# Reading a Nanobody's Interface with YceD

The target is the large ribosomal RNA subunit accumulation protein YceD from Psychromonas: MQKVKLPISVDSVRAANNRLEIEASLDKSLLSRLRESTNSINSDIDTYFSFNVDQQKLKIIEGKVSVAVELTCQRCNEPMTYQCESEFTYCPVLNKEQENNLPDVYEPIYYDENGEVNLHQIVEDELLLTLPQIAKHAIEECQYSNYESSFGEIEEEEERPNPFDALAQLKRK

The starting binder is a 115-residue nanobody: QLQLVESGGGLVQAGGSMRLSCAASRNVVFPKVGWHRQAPGKQRELVAKIDSDRIDYADSVKGRFTISRDNTKNTVYLQMNSLKVEDTAVYYCAALRLFESDPYWGQGTQVTVSS

Predicted structure:
């Protein structure tokens, strides 16, 4: 049985020269920092990596990651599902000079001591960057959204769309 | 454009063996691949699939068919042994990408089992 696993690291230059694409589900148990930053990880992580060579002959790594996690809403203190999604483009570098010369559209990443690039690090770093510092439901999904306490504020100063206006229009017909 | 191309079909006597291949047009490693078949006048049915490290077979082919793949060649195989007339169908390979909802299908290859 051949398994499709996201390798921990890759020879990104060889992968780029071969135009390698990898789609794999990464086991959620392997992402300890993400697990520690969330209530739970609700699925394995969907990953996509594409290794290519750009017009300047840079060996680039494009990709997407996606996972659903559970967070605690800071407004109502109830669980919330949060969809972590990121698209990225990295270019491996050997030193600070190469990093400083990289086109702005690329994120730098350093080769490891074996000359490879750590893909699991990319996945977890990208997902962590998607987490909100303060998690809140969308306003319409949170039962306490209209009662966020800020002393002296008046809830009837409603700037949100008013469904009663739409309903009143229908009733007049 | 990603394409899947089946090969290896043909005519075989009952009790015989045949190996189907499905090659991808790009250097892509898929987590979810499988084989389906459609007999004349019937709906397309799943025969075998690989989902990451899990393999499933239809009850009608268990013990006779084996799905495998070679990611270095971007190829999925279906080894069919102890073939029966009931296995006569067009066989299709399929791959499902993680960020897309619709599978990719091959064009199909005819397998005909004669008694």
């Amino acid at each position: 049985m051949q398994k499709v696993k996201l390798p921990i690291s890759v020879d990104s230059v060889r992968a780029a020269n071969n135009r390698l694409e990898i789609e794999a589900s990464l086991d959620k148990s392997l992402l300890s920092r993400l697990r520690e930053s969330t209530n739970s990880i609700n699925s394995d992580i969907d990953t996509y990596f594409s290794f290519n060579v750009d017009q300047q002959k840079l060996k680039i790594i494009e990709g997407k990651v996606s996972v659903a996690v559970e967070l605690t809403c800071q407004r109502c203190n109830e669980p919330m599902t949060y969809q972590c999604e990121s698209e990225f483009t990295y270019c491996p570098v050997l030193n600070k000079e190469q990093e400083n010369n990289l086109p702005d559209v690329y994120e730098p990443i350093y080769y490891d001591e074996n000359g490879e690039v750590n893909l699991h690090q990319i996945v977890e770093d990208e997902l962590l960057l998607t987490l909100p510092q303060i998690a809140k439901h969308a306003i319409e999904e949170c039962q306490y959204s209209n009662y966020e306490s800020s002393f002296g504020e008046i809830e009837e100063e409603e700037e949100r769309p008013n469904p009663f206006d739409a309903l009143a229009q229908l009733k007049r017909k | 454009q990603l394409q899947l191309v089946e090969s290896g079909g043909g005519l075989v006597q009952a009790g015989g063996s045949m190996r189907l291949s499905c090659a991808a047009s790009r250097n892509v490693v898929f987590p979810k691949v499988g084989w389906h078949r459609q007999a004349p006048g019937k709906q397309r049915e799943l025969v075998a699939k690989i989902d990451s490290d899990r393999i499933d077979y239809a009850d009608s082919v268990k013990g006779r068919f084996t799905i495998s793949r070679d990611n270095t060649k971007n190829t999925v195989y279906l080894q069919m042994n102890s073939l029966k007339v009931e296995d006569t169908a067009v066989y299709y390979c399929a791959a499902l990408r993680l960020f897309e909802s619709d599978p990719y299908w091959g064009q199909g290859t005819q397998v005909t089992v004669s008694s």

The site centers on the target's strand from Glu21 to Ser25. The binder's CDR1 loop pairs with its backbone, CDR3 reaches across to neighboring strands, and CDR2 lies by the target's N-terminus. Numbering is sequential along each chain, with no antibody scheme.

Every structure and binding change here is a computed prediction, not a measurement. Each candidate is compared with the parent sequence, the best binder so far.

## The strand and its surroundings

How would you describe the impact of Val29Phe on predicted binding? Negative, most likely. In CDR1, Val29 rests against the target's Val4 and forms backbone hydrogen bonds with its Glu21 and Glu23. The candidate cannot be placed reliably, perhaps because an aromatic ring is too bulky to let the backbones pair.

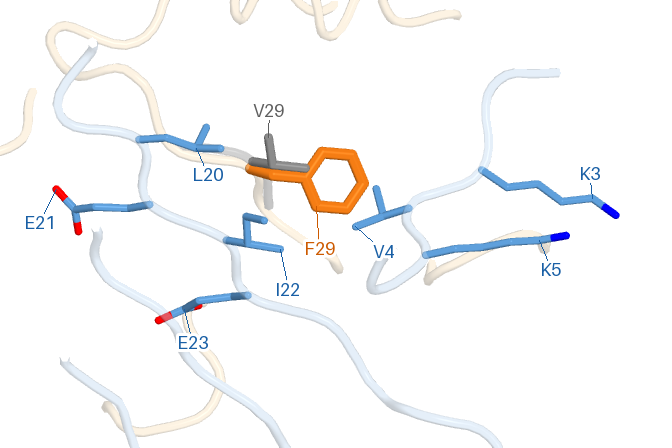
Val29Phe on the parent's pose, with the old side chain gray, the new one orange, and target residues including Val4, Glu21 and Glu23 blue. In every panel, a dashed line is a polar contact in that particular model; the text counts only contacts that most of the models share.

Pick the word for the Ile55Thr candidate's expected binding: stronger or weaker? Neither; about equal. Both side chains at this CDR2 position lean on the target's Met1, so this contact seems to tolerate a smaller, more polar residue. The parent sequence keeps isoleucine.

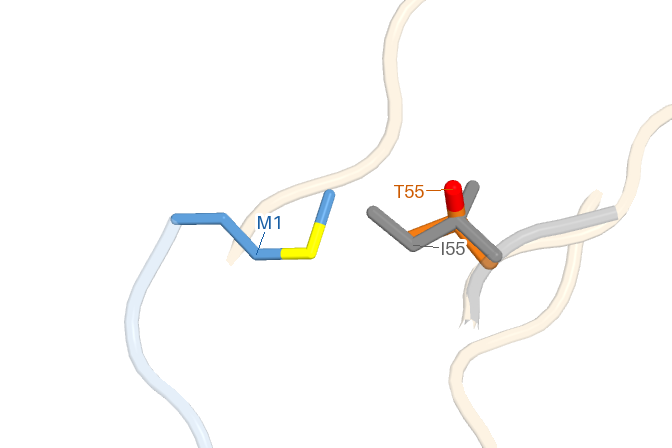
Ile55Thr beside target Met1.

Does Val29Asn/Leu98Asn/Phe99His outperform the parent sequence? No, it is predicted to underperform badly. In CDR3, Leu98 lies against target Glu23, Ala24 and Asp46, and Phe99 covers the target patch around Tyr48. Making these two and Val29 polar probably sacrifices hydrophobic packing. No dependable complex emerges, and the blame cannot be divided.

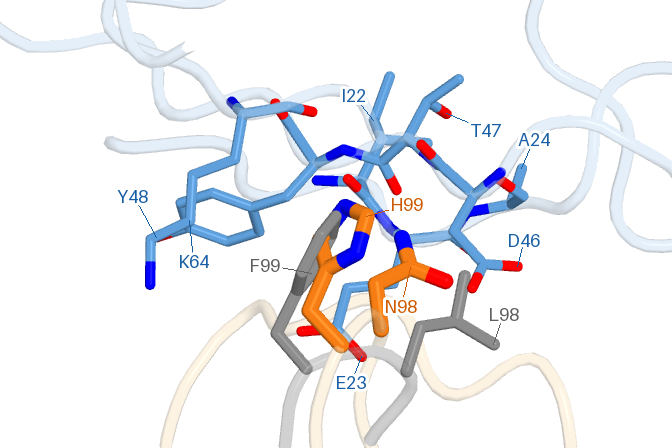
Leu98Asn and Phe99His on the parent's pose, near target Glu23, Asp46 and Tyr48.

What impact would you expect from Phe30Leu/Leu98Asp/Phe99Pro? Strongly negative, most likely, with the binder's position unresolved. Phe30 in CDR1 only grazes target Val4 and Glu23, so suspicion falls on CDR3. Aspartate brings negative charge toward target Glu23 and Asp46, while proline removes an aromatic ring and constrains the loop.

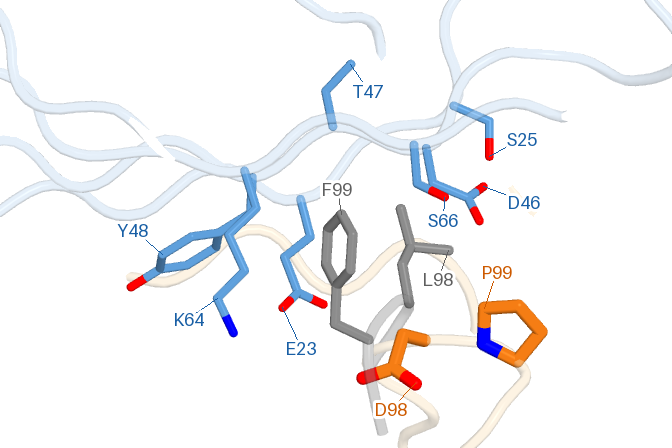
Leu98Asp and Phe99Pro on the parent's pose, near target Glu23, Asp46 and Tyr48.

Is predicted binding stronger or weaker with Phe99Leu alone? Much weaker. The binder's Phe99 spans two target strands, touching Asp46, Thr47, Tyr48, Lys64, Val65 and Ser66. Leucine is also hydrophobic, yet yields no convincing arrangement, which suggests that this surface needs a broad, flat ring.

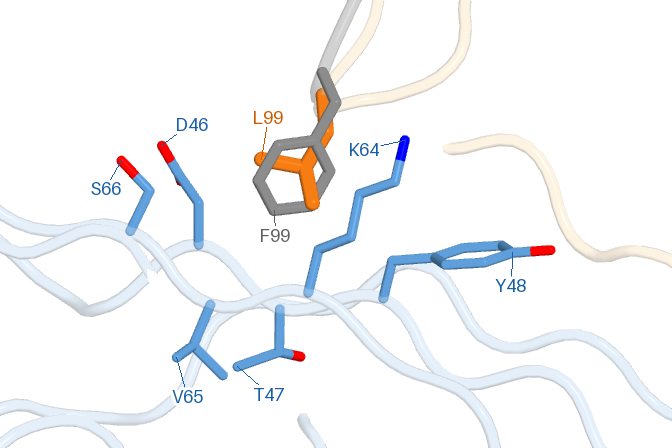
Phe99Leu against target Asp46 to Tyr48 and Lys64 to Ser66.

Does Ser52Thr beat the parent sequence? No, the two are predicted to perform alike. Ser52 in CDR2 brushes target Gln2, Lys3 and Val4, and threonine still skims the last two. The added methyl group apparently finds little to hold, and serine stays.

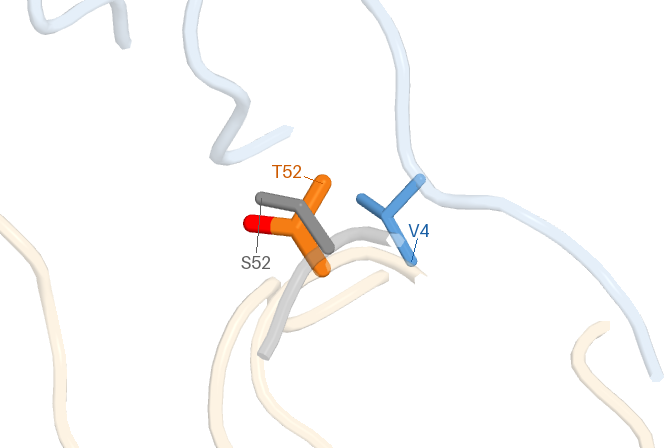
Ser52Thr beside target Val4.

## Around the target's Glu21 and Glu23

How would you expect Arg26Lys/Asn27Pro/Val28Thr to affect binding? Very negatively, most likely. The binder's Arg26 forms a salt bridge with target Glu21, Val28 rests on that glutamate, and Asn27 hydrogen-bonds to the target backbone at Asn18 and Glu21. Proline lacks a backbone amide hydrogen and could disrupt this pairing, although three simultaneous changes and an uncertain structure leave the cause open.

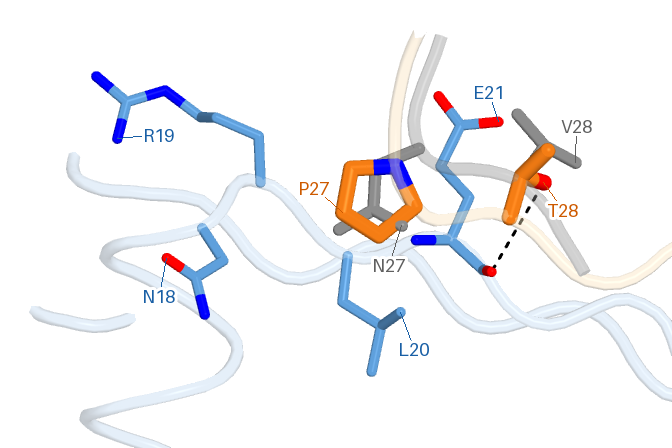
Asn27Pro and Val28Thr alongside target Asn18 to Glu21.

Stronger or weaker: which describes the modelled binding of Leu98Pro? Weaker, by a wide margin. Besides packing with its side chain, the binder's Leu98 makes a backbone hydrogen bond to target Glu23. Proline could spoil both, and the candidate finds no settled position.

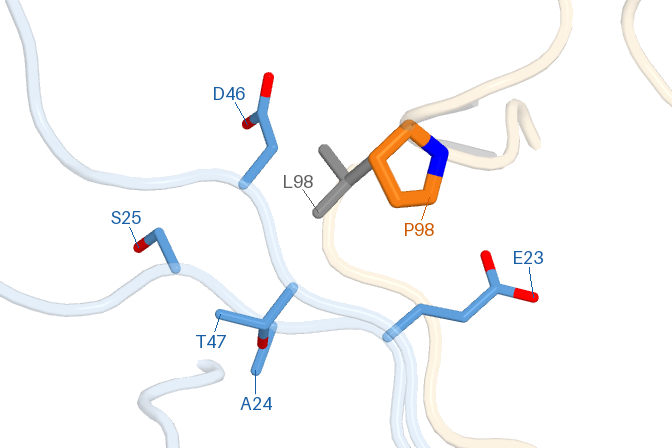
Leu98Pro near target Glu23, Ala24 and Asp46.

Does Val28Ile/Ile55Thr/Leu98Pro outperform the parent sequence? No, its predicted binding falls far short. The original residues touch target Glu21, Met1 and the Glu23 region respectively, but the new contacts cannot be trusted. Leu98Pro is damaging enough alone to account for this, so we learn little about its companions.

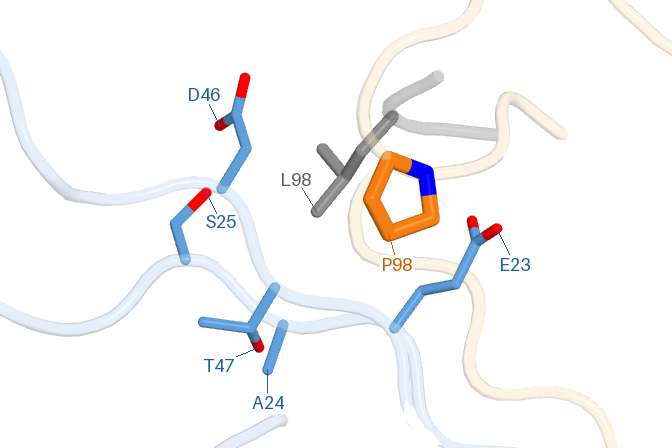
Leu98Pro on the parent's pose, near target Glu23, Ala24 and Asp46.

How would you describe the predicted impact of Asn27Ser/Ile50Leu/Arg97Ile? Sharply negative, most likely, with no clear binding geometry. Arg97 in CDR3 forms salt bridges with target Glu21 and Glu23, which isoleucine cannot do. Serine may be too short to replace Asn27's bond to target Asn18, whereas Ile50 in CDR2 scarcely reaches target Gln2. Lost charge pairing is one plausible cause.

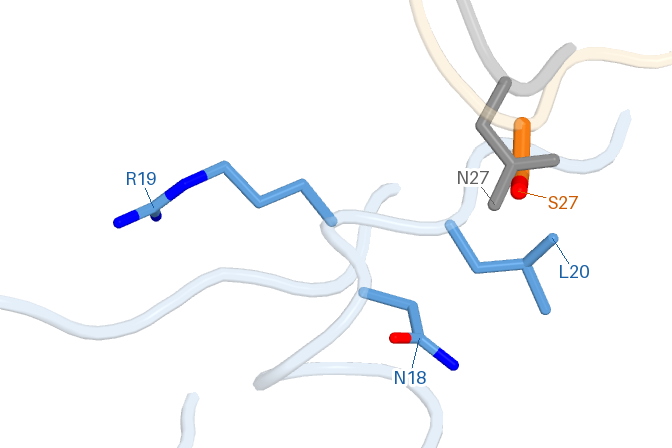
Asn27Ser beside target Asn18, Arg19 and Leu20.

Would you call the Pro31Glu candidate's binding stronger or weaker? Far weaker, in the prediction. Pro31 in CDR1 sits against target Glu23. Glutamate would put like charges together and loosen the loop, and either effect might explain why no reliable complex appears.

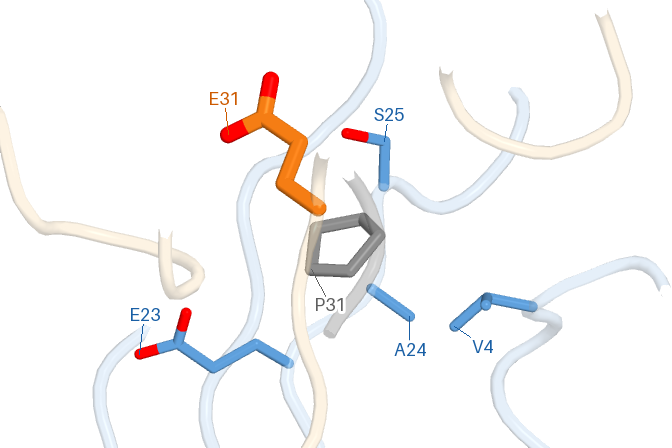
Pro31Glu on the parent's pose, near target Glu23, Ala24 and Ser25.

Does Val28Ile by itself outperform the parent sequence? Yes, it is predicted to do so by a large margin. Like valine, isoleucine lies against target Glu21, and its extra carbon may cover the glutamate's nonpolar stem better. The contacts do not explain the size of the gain: no new partner appears, and the binder's Arg97 even loses its salt bridge to Glu21. This candidate becomes the parent sequence.

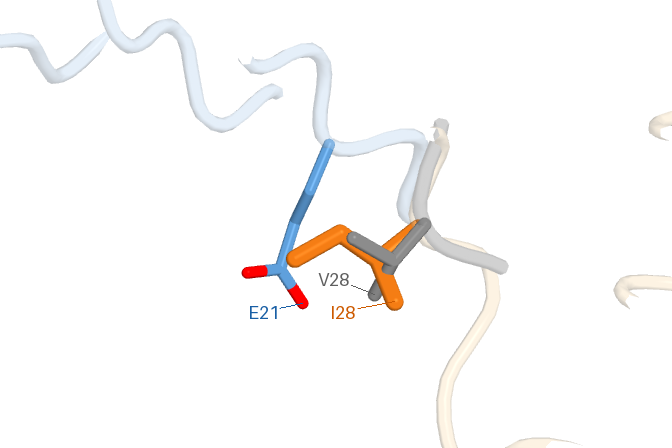
Val28Ile against target Glu21.

## From the target's Val4 across the strands

What is the expected impact of Val29Ile/Arg54Gly/Asp102Glu? Positive, most likely. Ile29 keeps the backbone pairing and the contact with target Val4, and now reaches target Leu20 and Ile22. Modest growth that preserves a strand-friendly branched shape may fit where phenylalanine does not, though this substitution is never tested alone.

In CDR2, Gly54 brushes target Lys3 where arginine had no lasting contact, and position 102 in CDR3 remains without a steady partner. Backbone hydrogen bonds form from binder Arg69 to target Gln2 and from binder Phe99 to target Glu23. Meanwhile, binder Asp53 releases target Lys3, and binder Asn71 loses its bond to Gln2. All three substitutions are carried forward.

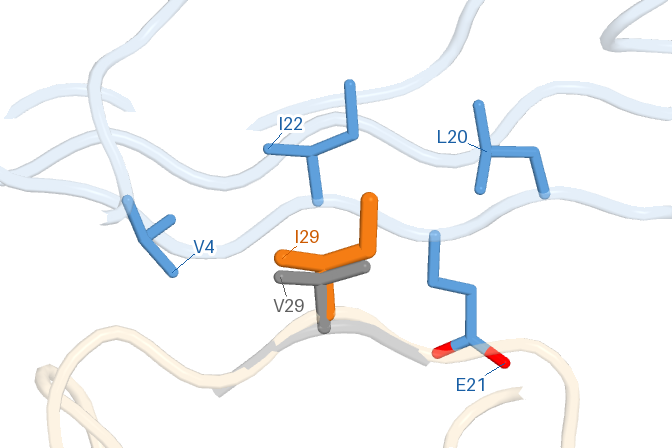
Val29Ile among target Val4, Leu20, Glu21 and Ile22.

Pick the word for predicted binding with Phe30Met/Pro31Leu/Ser52Arg: stronger or weaker? Much weaker, with no trustworthy placement. The binder's Phe30 and Ser52 touch the target only lightly, while Pro31 presses on target Glu23. Losing proline's rigidity may matter, as with Pro31Glu, and arginine might also be repelled by target Lys3.

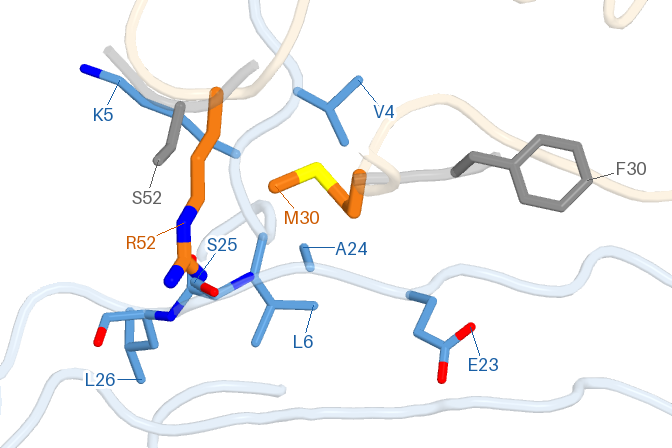
Phe30Met and Ser52Arg on the parent's pose, near target Val4, Lys5 and Glu23.

Does Asn27Ser/Arg97Gly/Leu98Thr improve on the parent sequence? No, it is expected to underperform severely, and its position is uncertain. Glycine removes the binder's remaining Arg97 salt bridge, to target Glu23. Threonine offers less nonpolar surface to target Ala24, and serine shortens the reach toward target Asn18. Any of these could contribute.

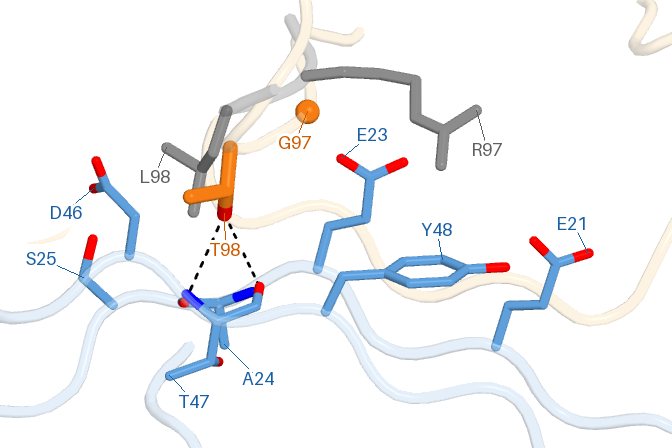
Arg97Gly and Leu98Thr near target Glu21, Glu23, Ala24 and Asp46.

How would you describe the impact of Phe30Met alone on modelled binding? Positive, most likely. Methionine grazes target Val4 and Glu23 just as phenylalanine does, and the binder's Phe99 loses its backbone bond to Glu23, so the contacts offer no clear reason. The result does suggest that Pro31Leu, Ser52Arg or both drive the earlier triple's decline. Met30 joins the parent sequence.

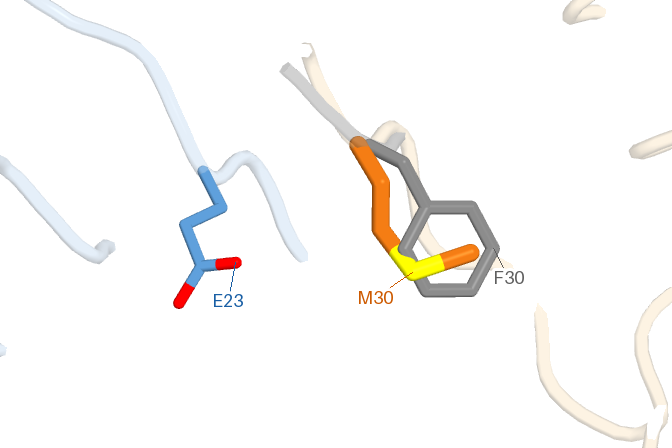
Phe30Met beside target Glu23.

Should we expect stronger or weaker binding from Ile29Tyr/Ile50Tyr/Phe99Tyr? Far weaker, and the model settles on no credible complex. The binder's Ile29 nestles against target Val4 and Leu20, and its Ile50 now rests on target Gln2. Tyrosine could crowd both places, echoing Val29Phe, while at position 99 it adds a hydroxyl to an extensively packed ring. The individual costs remain unknown.

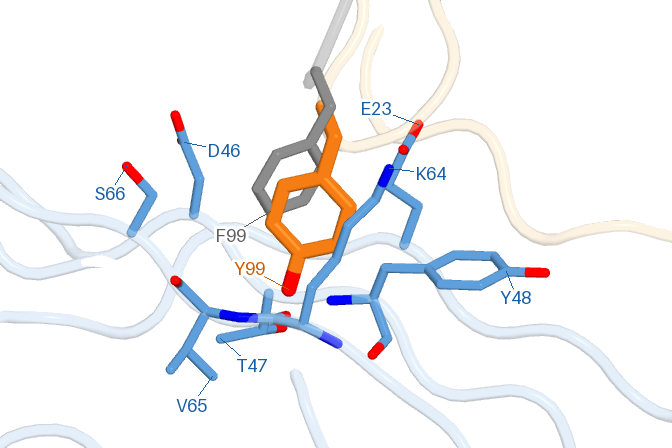
Phe99Tyr on the parent's pose, near target Asp46, Tyr48 and Lys64.

Does Ile28His/Met30Glu/Leu98His outperform the parent sequence? No, it underperforms heavily in the prediction and cannot be positioned with confidence. Histidines replace aliphatic contacts with target Glu21 and around target Ala24, and glutamate brings negative charge near target Glu23. Poorer packing and repulsion are both plausible.

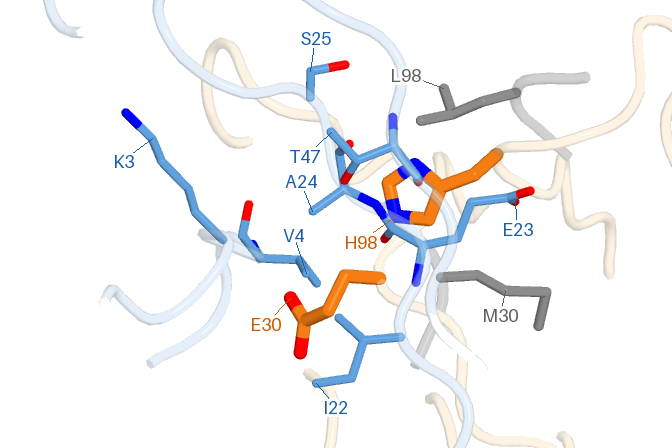
Met30Glu and Leu98His on the parent's pose, near target Val4, Glu23 and Ala24.

## The whole interface

The best design carries Val28Ile/Val29Ile/Phe30Met/Arg54Gly/Asp102Glu: QLQLVESGGGLVQAGGSMRLSCAASRNIIMPKVGWHRQAPGKQRELVAKIDSDGIDYADSVKGRFTISRDNTKNTVYLQMNSLKVEDTAVYYCAALRLFESEPYWGQGTQVTVSS

It is predicted to bind far better than the starting nanobody, with a confidently modelled interface.

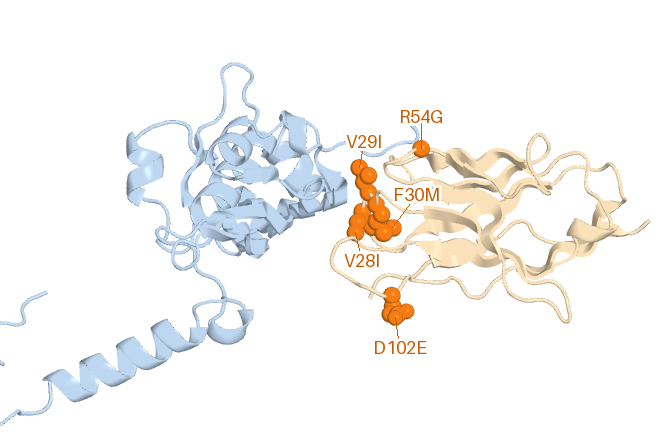
The final complex, with the target pale blue, the binder pale orange, and side chains that differ from the start as orange spheres.

So what does this target want? The predictions favor a CDR1 whose backbone pairs with target Glu21 and Glu23 through binder positions 27 and 29. They favor branched aliphatic side chains at 28 and 29, with the clearest evidence for Ile28, followed along the loop by methionine at 30 and proline at 31. The binder's Arg26 and Arg97 complement the two glutamates, while Leu98 and Phe99 supply aliphatic and aromatic packing across the strands. Binder positions 52 and 55 each tolerate threonine.

The predictions argue against a bulky ring at binder position 29, glutamate at 31, proline at 98 and leucine at 99. More tentatively, since the evidence comes from combined substitutions, they discourage removing Arg97 or making the packing residues polar.